Researcher: The target is a bacterial DUF1844 domain-containing protein: MDTPETEAAPLPEINFASFIFSLSTTAMYHFGDFPDPVTKESQRNLPAAKQTIDILSILKTKTEGNLDEQEKQMLDGILYELRMRFIKEMTNP

The starting design is a 72-residue minibinder: QELSPDAQKFRGSFSRLLGVVAHLSVELIRQLAAQSVYNIEQRYADDPELARELVAVIRDEAEKAIERLERQ

Where does it sit?

Modeller: Its first two helices cover a largely hydrophobic helical surface, including the target's Phe21, Met28 and Met74. The end of helix 2 and the following loop meet a target loop carrying Phe34, Pro35 and Pro37. All structures and binding effects here are computed, not measured.

Researcher: Each step mutates the best design so far, the parent. Imagine it differing only by Y44F. How would affinity compare?

Modeller: Predicted affinity is lower. Phenylalanine in this binder loop still rests against the target's Pro35 and Pro37, but lacks the hydroxyl that hydrogen-bonds to Pro35's backbone, which probably explains the loss.

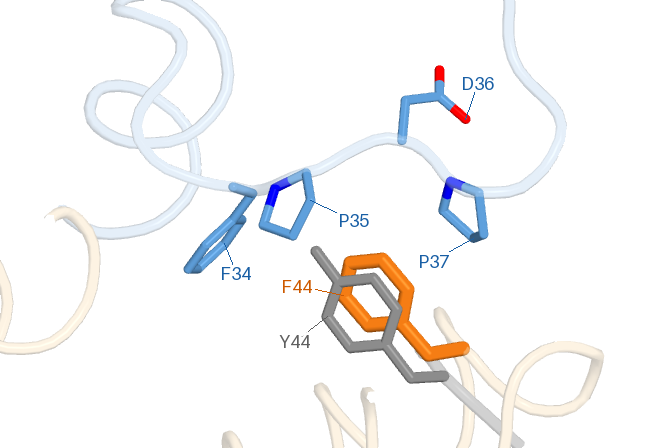
Y44F beside target Phe34, Pro35 and Pro37, with the old side chain gray, the new orange and the target blue. Only one of the repeated predictions is pictured each time, with dashes for its possible hydrogen bonds; only those that persist from model to model count as bonds in the text.

Researcher: Judge F14Q with L28F: does binding drop?

Modeller: Yes, it drops in the prediction. In helix 1, Gln14 gives up phenylalanine's contact with the target's Phe21, while Phe28 in helix 2 settles against target Ala17 and Met74. Their separate effects are unresolved.

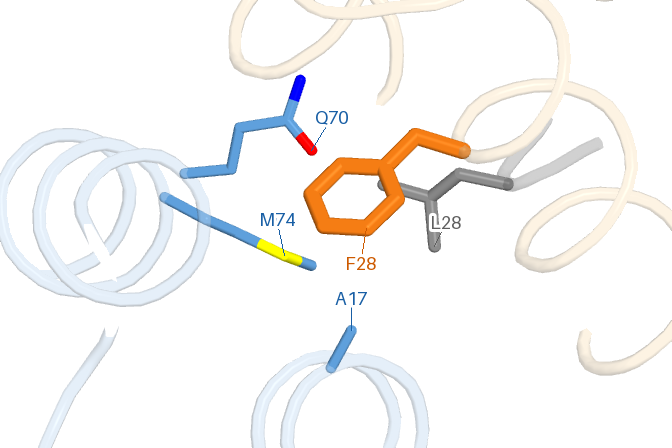
L28F with target Ala17, Gln70 and Met74.

Researcher: How does R43F change affinity?

Modeller: It probably raises it, by prediction, and becomes the parent. Both side chains in helix 2 touch the target's Tyr29, Phe34 and Pro37, but an uncharged ring plausibly suits those rings better. The binder's Asn39 also gains a hydrogen bond to target Ser22.

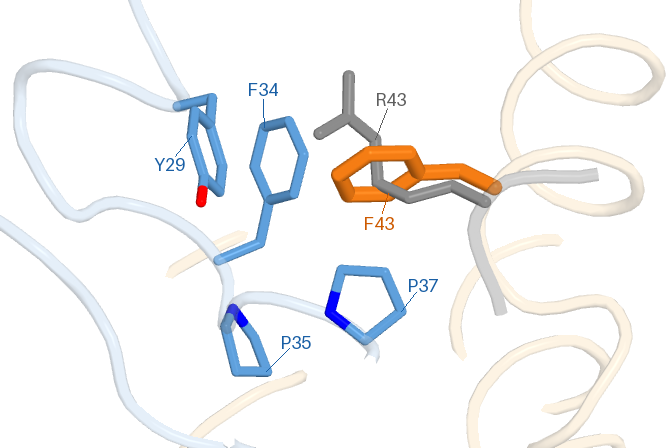
R43F with target Tyr29, Phe34 and Pro37.

Researcher: What's the likely effect of F14V?

Modeller: A large predicted loss, with no reliable bound arrangement. Valine is hydrophobic but perhaps too short to replace the ring against the target's Phe21.

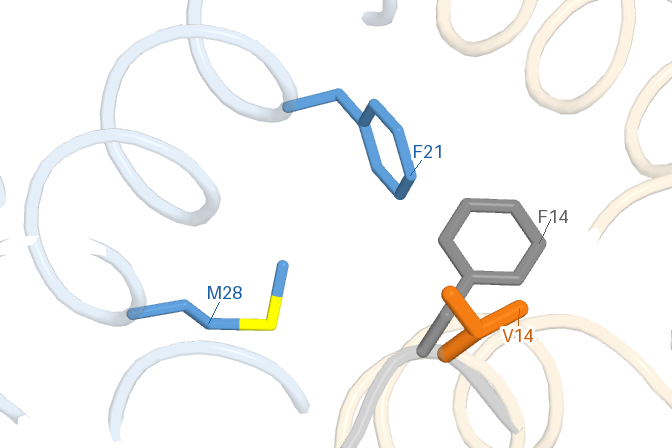
F14V with target Phe21 and Met28.

Researcher: Does K9Q with F14V cost us anything?

Modeller: Yes, predicted binding falls sharply, and the placement is uncertain. The parent's Lys9 lies against target Asp33, but F14V alone does comparable damage, so we learn only that glutamine doesn't rescue it.

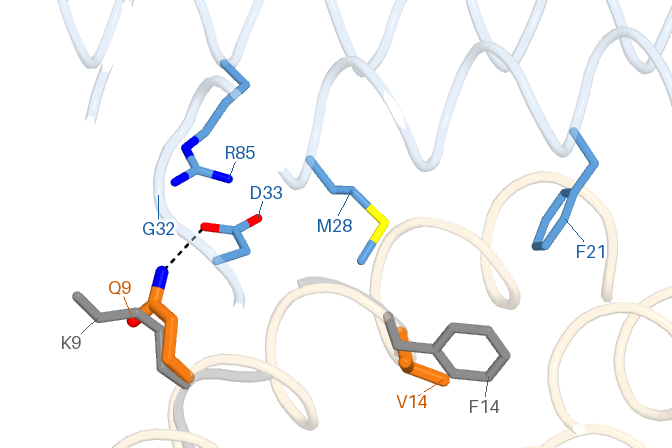
K9Q and F14V with target Phe21, Met28 and Asp33.

Researcher: Picture L17D with Q31L. How would affinity compare?

Modeller: Far lower in the model, with no convincing complex. Aspartate puts a charge where helix 1's Leu17 nestles against target Phe21 and Met28, and leucine cannot keep Gln31's hydrogen bond to target Asn15. Either could be responsible.

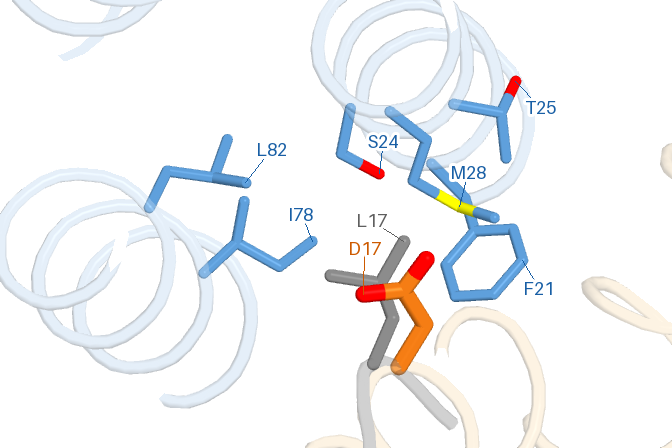
L17D, laid onto the parent's pose, with target Phe21, Ser24 and Met28.

Researcher: Judge F10H, L28A and A34E together: does binding drop?

Modeller: Yes, steeply in the prediction, leaving the docking uncertain. In the parent, Phe10 meets target Met28 and Phe34, Leu28 meets Gln70 and Met74, and Ala34 grazes Pro12. Losing hydrophobic surface may hurt, though no mutation is isolated.

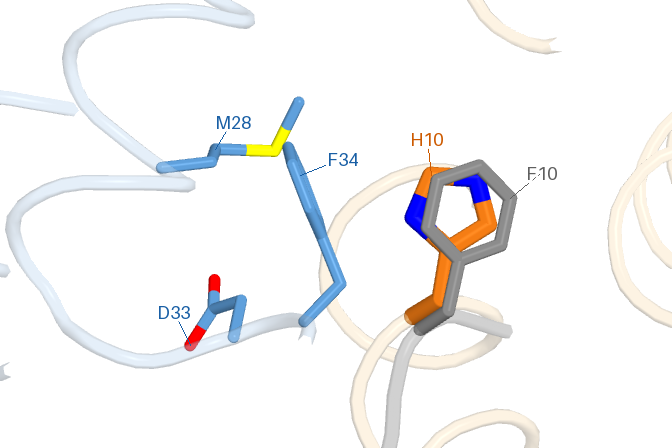
F10H with target Met28, Asp33 and Phe34.

Researcher: How does F14K change affinity?

Modeller: It lowers predicted affinity greatly. Lysine hydrogen-bonds to the target's Thr25 but abandons Phe21. Alongside the valine and glutamine variants, this suggests the position needs a large hydrophobic ring.

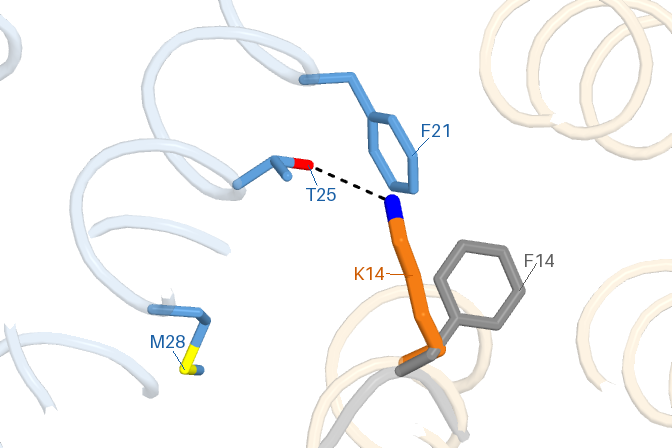
F14K with target Phe21, Thr25 and Met28.

Researcher: What's the likely effect of L24M with R68A?

Modeller: A predicted gain, and both carry forward. In the loop after helix 1, flexible Met24 keeps leucine's contacts with target Gln70 and Gln73 and adds Met74. That may outweigh the lost salt bridge between binder Arg16 and target Glu81. Position 68, in helix 3, has no lasting target contact either way, but could contribute indirectly.

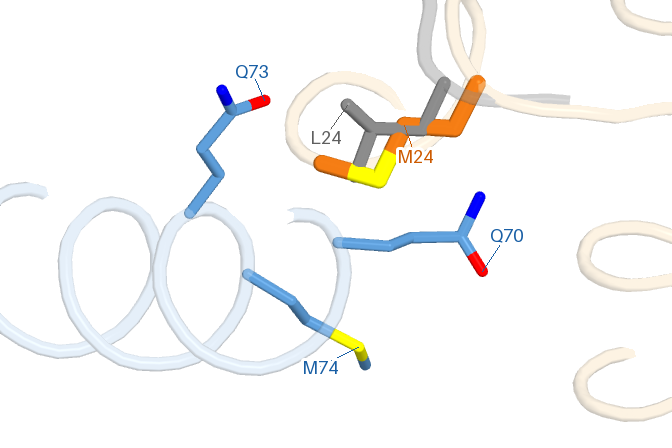
L24M with target Gln70, Gln73 and Met74.

Researcher: Does G19A cost us anything?

Modeller: No, predicted binding holds, and the parent stays. Neither residue at this helix 1 position engages the target consistently, and the binder's Arg16 slipping off target Glu81 appears to matter little.

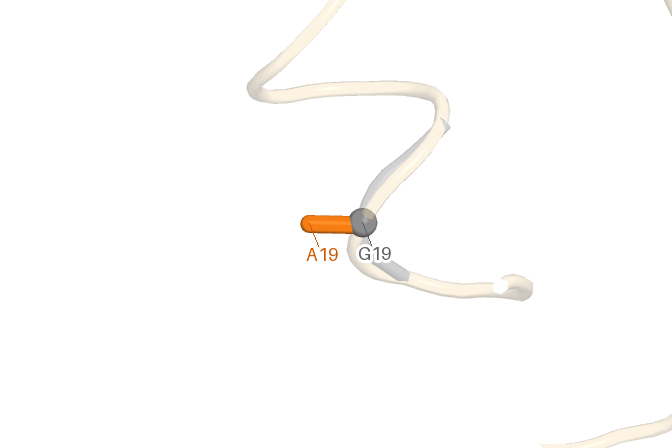
G19A, with no target residue close enough to draw.

Researcher: Imagine only Y44W. How would affinity compare?

Modeller: Predicted affinity is much lower. Tryptophan touches more of the target loop, adding Asp36 and Lys40, but loses the hydrogen bond to Pro35's backbone. Its bulk may also displace the binder's Phe43, which leaves target Tyr29 and Phe34.

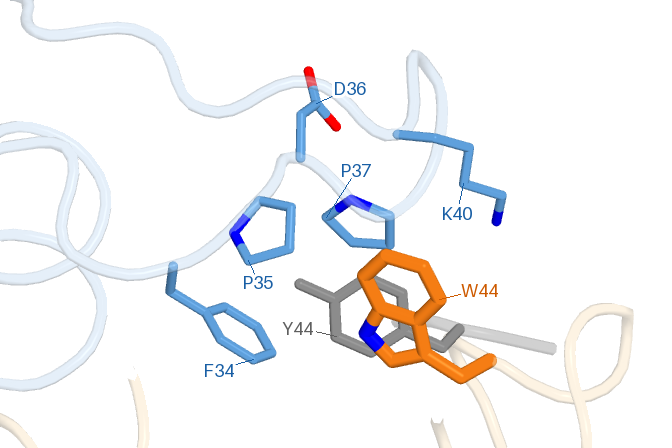
Y44W with target Phe34, Pro35, Asp36, Pro37 and Lys40.

Researcher: Judge K9G, F10R and L28Q: does binding drop?

Modeller: Yes, heavily in the model, which cannot place the binder confidently. Glycine removes Lys9's hydrogen bond to the backbone of target Gly32, arginine replaces a ring against target Phe34 with a charge, and glutamine makes the contact with target Gln70 polar. Any could contribute.

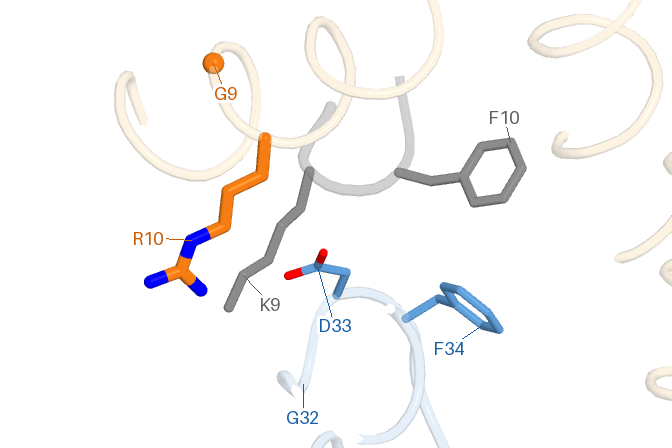
F10R and K9G, laid onto the parent's pose, with target Gly32, Asp33 and Phe34.

Researcher: How do K9L, Y44M and D47W change affinity?

Modeller: They lower it substantially in the prediction, with no dependable pose. The new side chains cannot form the parent's hydrogen bonds to target Gly32 and Pro35, or Asp47's salt bridge to target Lys40. These polar links may matter collectively.

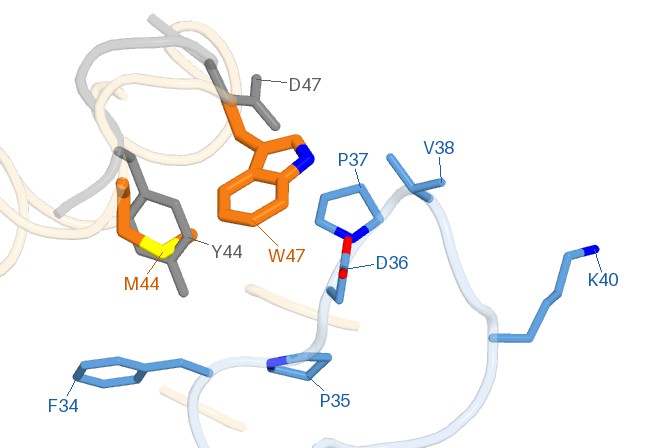
Y44M and D47W with target Phe34, Pro35, Pro37 and Lys40.

Researcher: What's the likely effect of H23D, A34L and L54F?

Modeller: A gain in predicted binding, and all three enter the parent. From helix 3, Phe54 reaches the target's Phe34 and Pro35, where leucine made no lasting contact. Asp23 loses histidine's faint touch on target Gln73, and Leu34, like alanine, only brushes target Pro12. Elsewhere, binder Ser13 gains a hydrogen bond to target Arg85, and Leu17 reaches target Leu82. The new ring is a plausible cause, but isn't tested alone.

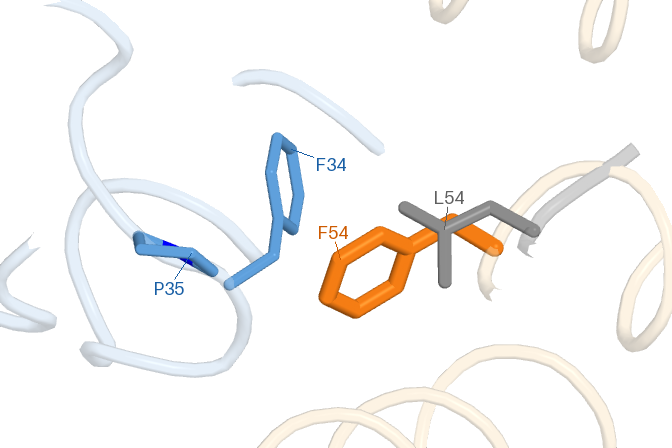
L54F with target Phe34 and Pro35.

Researcher: Does F43K cost us anything?

Modeller: Yes, some predicted binding is lost. Lysine still touches the target's Tyr29, Phe34 and Pro37, but the binder's Asn39 loses its bond to Ser22. As with arginine, a charged chain seems a poorer match than a ring.

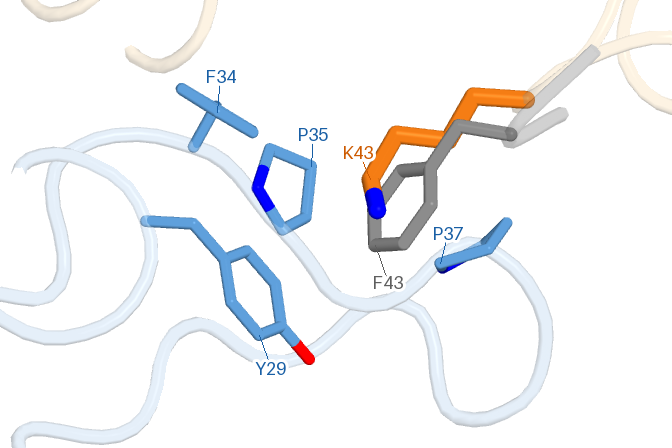
F43K with target Tyr29, Phe34 and Pro37.

Researcher: Suppose we have L17I with S36D. How would affinity compare?

Modeller: Predicted affinity is roughly unchanged, so neither is kept. Ile17 retains target Phe21, Met28 and Leu82, trading Ser24 for Glu81. In helix 2, Asp36 sits closer against target Phe21 than serine and hydrogen-bonds to Thr25. Both may be neutral, or they may cancel.

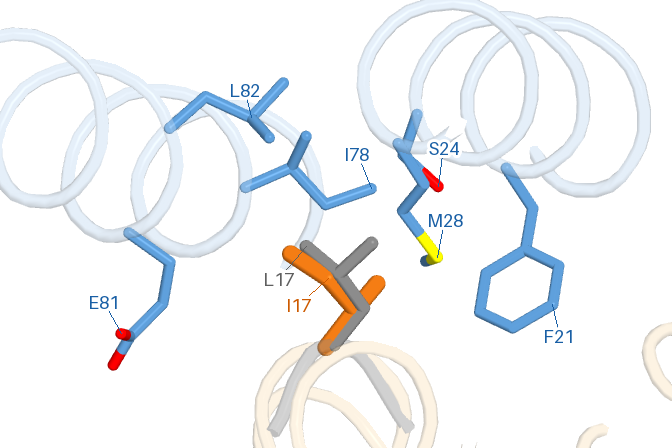
L17I with target Phe21, Ser24, Met28, Glu81 and Leu82.

Researcher: Judge Q35Y with F43V: does binding drop?

Modeller: Yes, it is predicted to drop. Tyr35 in helix 2 adds target Ile14 to glutamine's contacts with Pro12 and Ser18, but Val43 retains only Pro37, losing Tyr29 and Phe34. The smaller side chain is the likelier cause, though it isn't isolated.

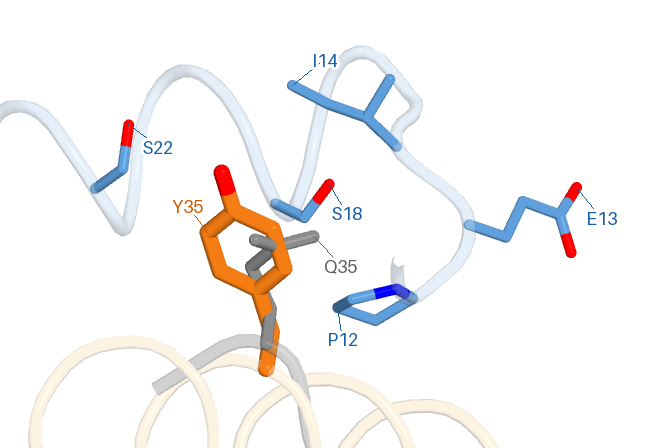
Q35Y with target Pro12, Ile14 and Ser18.

Researcher: How does L34I change affinity?

Modeller: It probably leaves predicted affinity unchanged, and the parent stays. Isoleucine sits more firmly against the target's Pro12, but this peripheral contact apparently adds little.

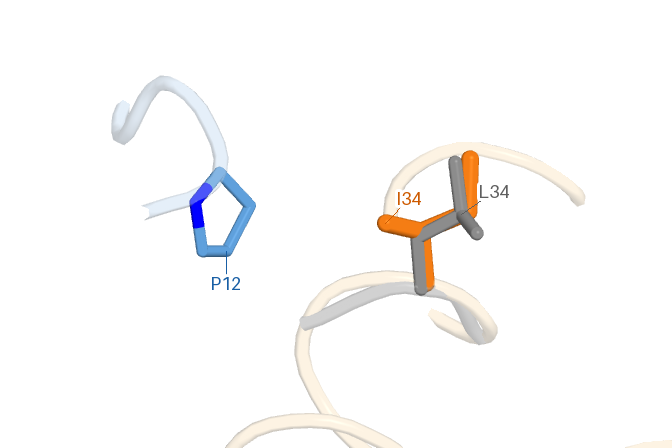
L34I with target Pro12.

Researcher: Which design is best overall?

Modeller: The one carrying H23D, L24M, A34L, R43F, L54F and R68A: QELSPDAQKFRGSFSRLLGVVADMSVELIRQLALQSVYNIEQFYADDPELAREFVAVIRDEAEKAIEALERQ

Its predicted binding is far better than the starting design's, and its interface is modelled confidently.

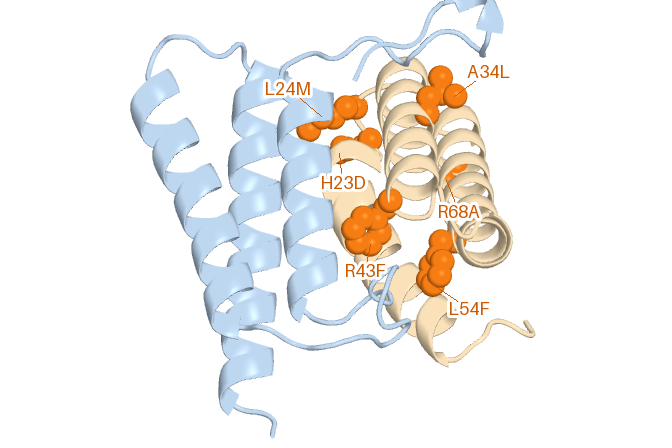
The final complex, with the target pale blue, the binder pale orange and side chains differing from the start as orange spheres.

Researcher: What does this target want from a binder?

Modeller: The predictions favor aromatic side chains against its rings. The clearest cases are binder Phe14 against target Phe21, Phe43 against Tyr29, Phe34 and Pro37, and Tyr44 with its hydroxyl bonded to Pro35's backbone.

With less certainty, since these change only in combinations, they favor Phe10 and Phe54 around target Phe34, leucine or isoleucine at binder position 17, and Met24 against target Met74. Polar links are also worth keeping: binder Gln31 to target Asn15, Asn39 to Ser22, and Asp47 to Lys40.

They argue against small or charged residues at binder position 14, positive charge at 43, and replacing Tyr44, even with a larger ring that touches more of the target.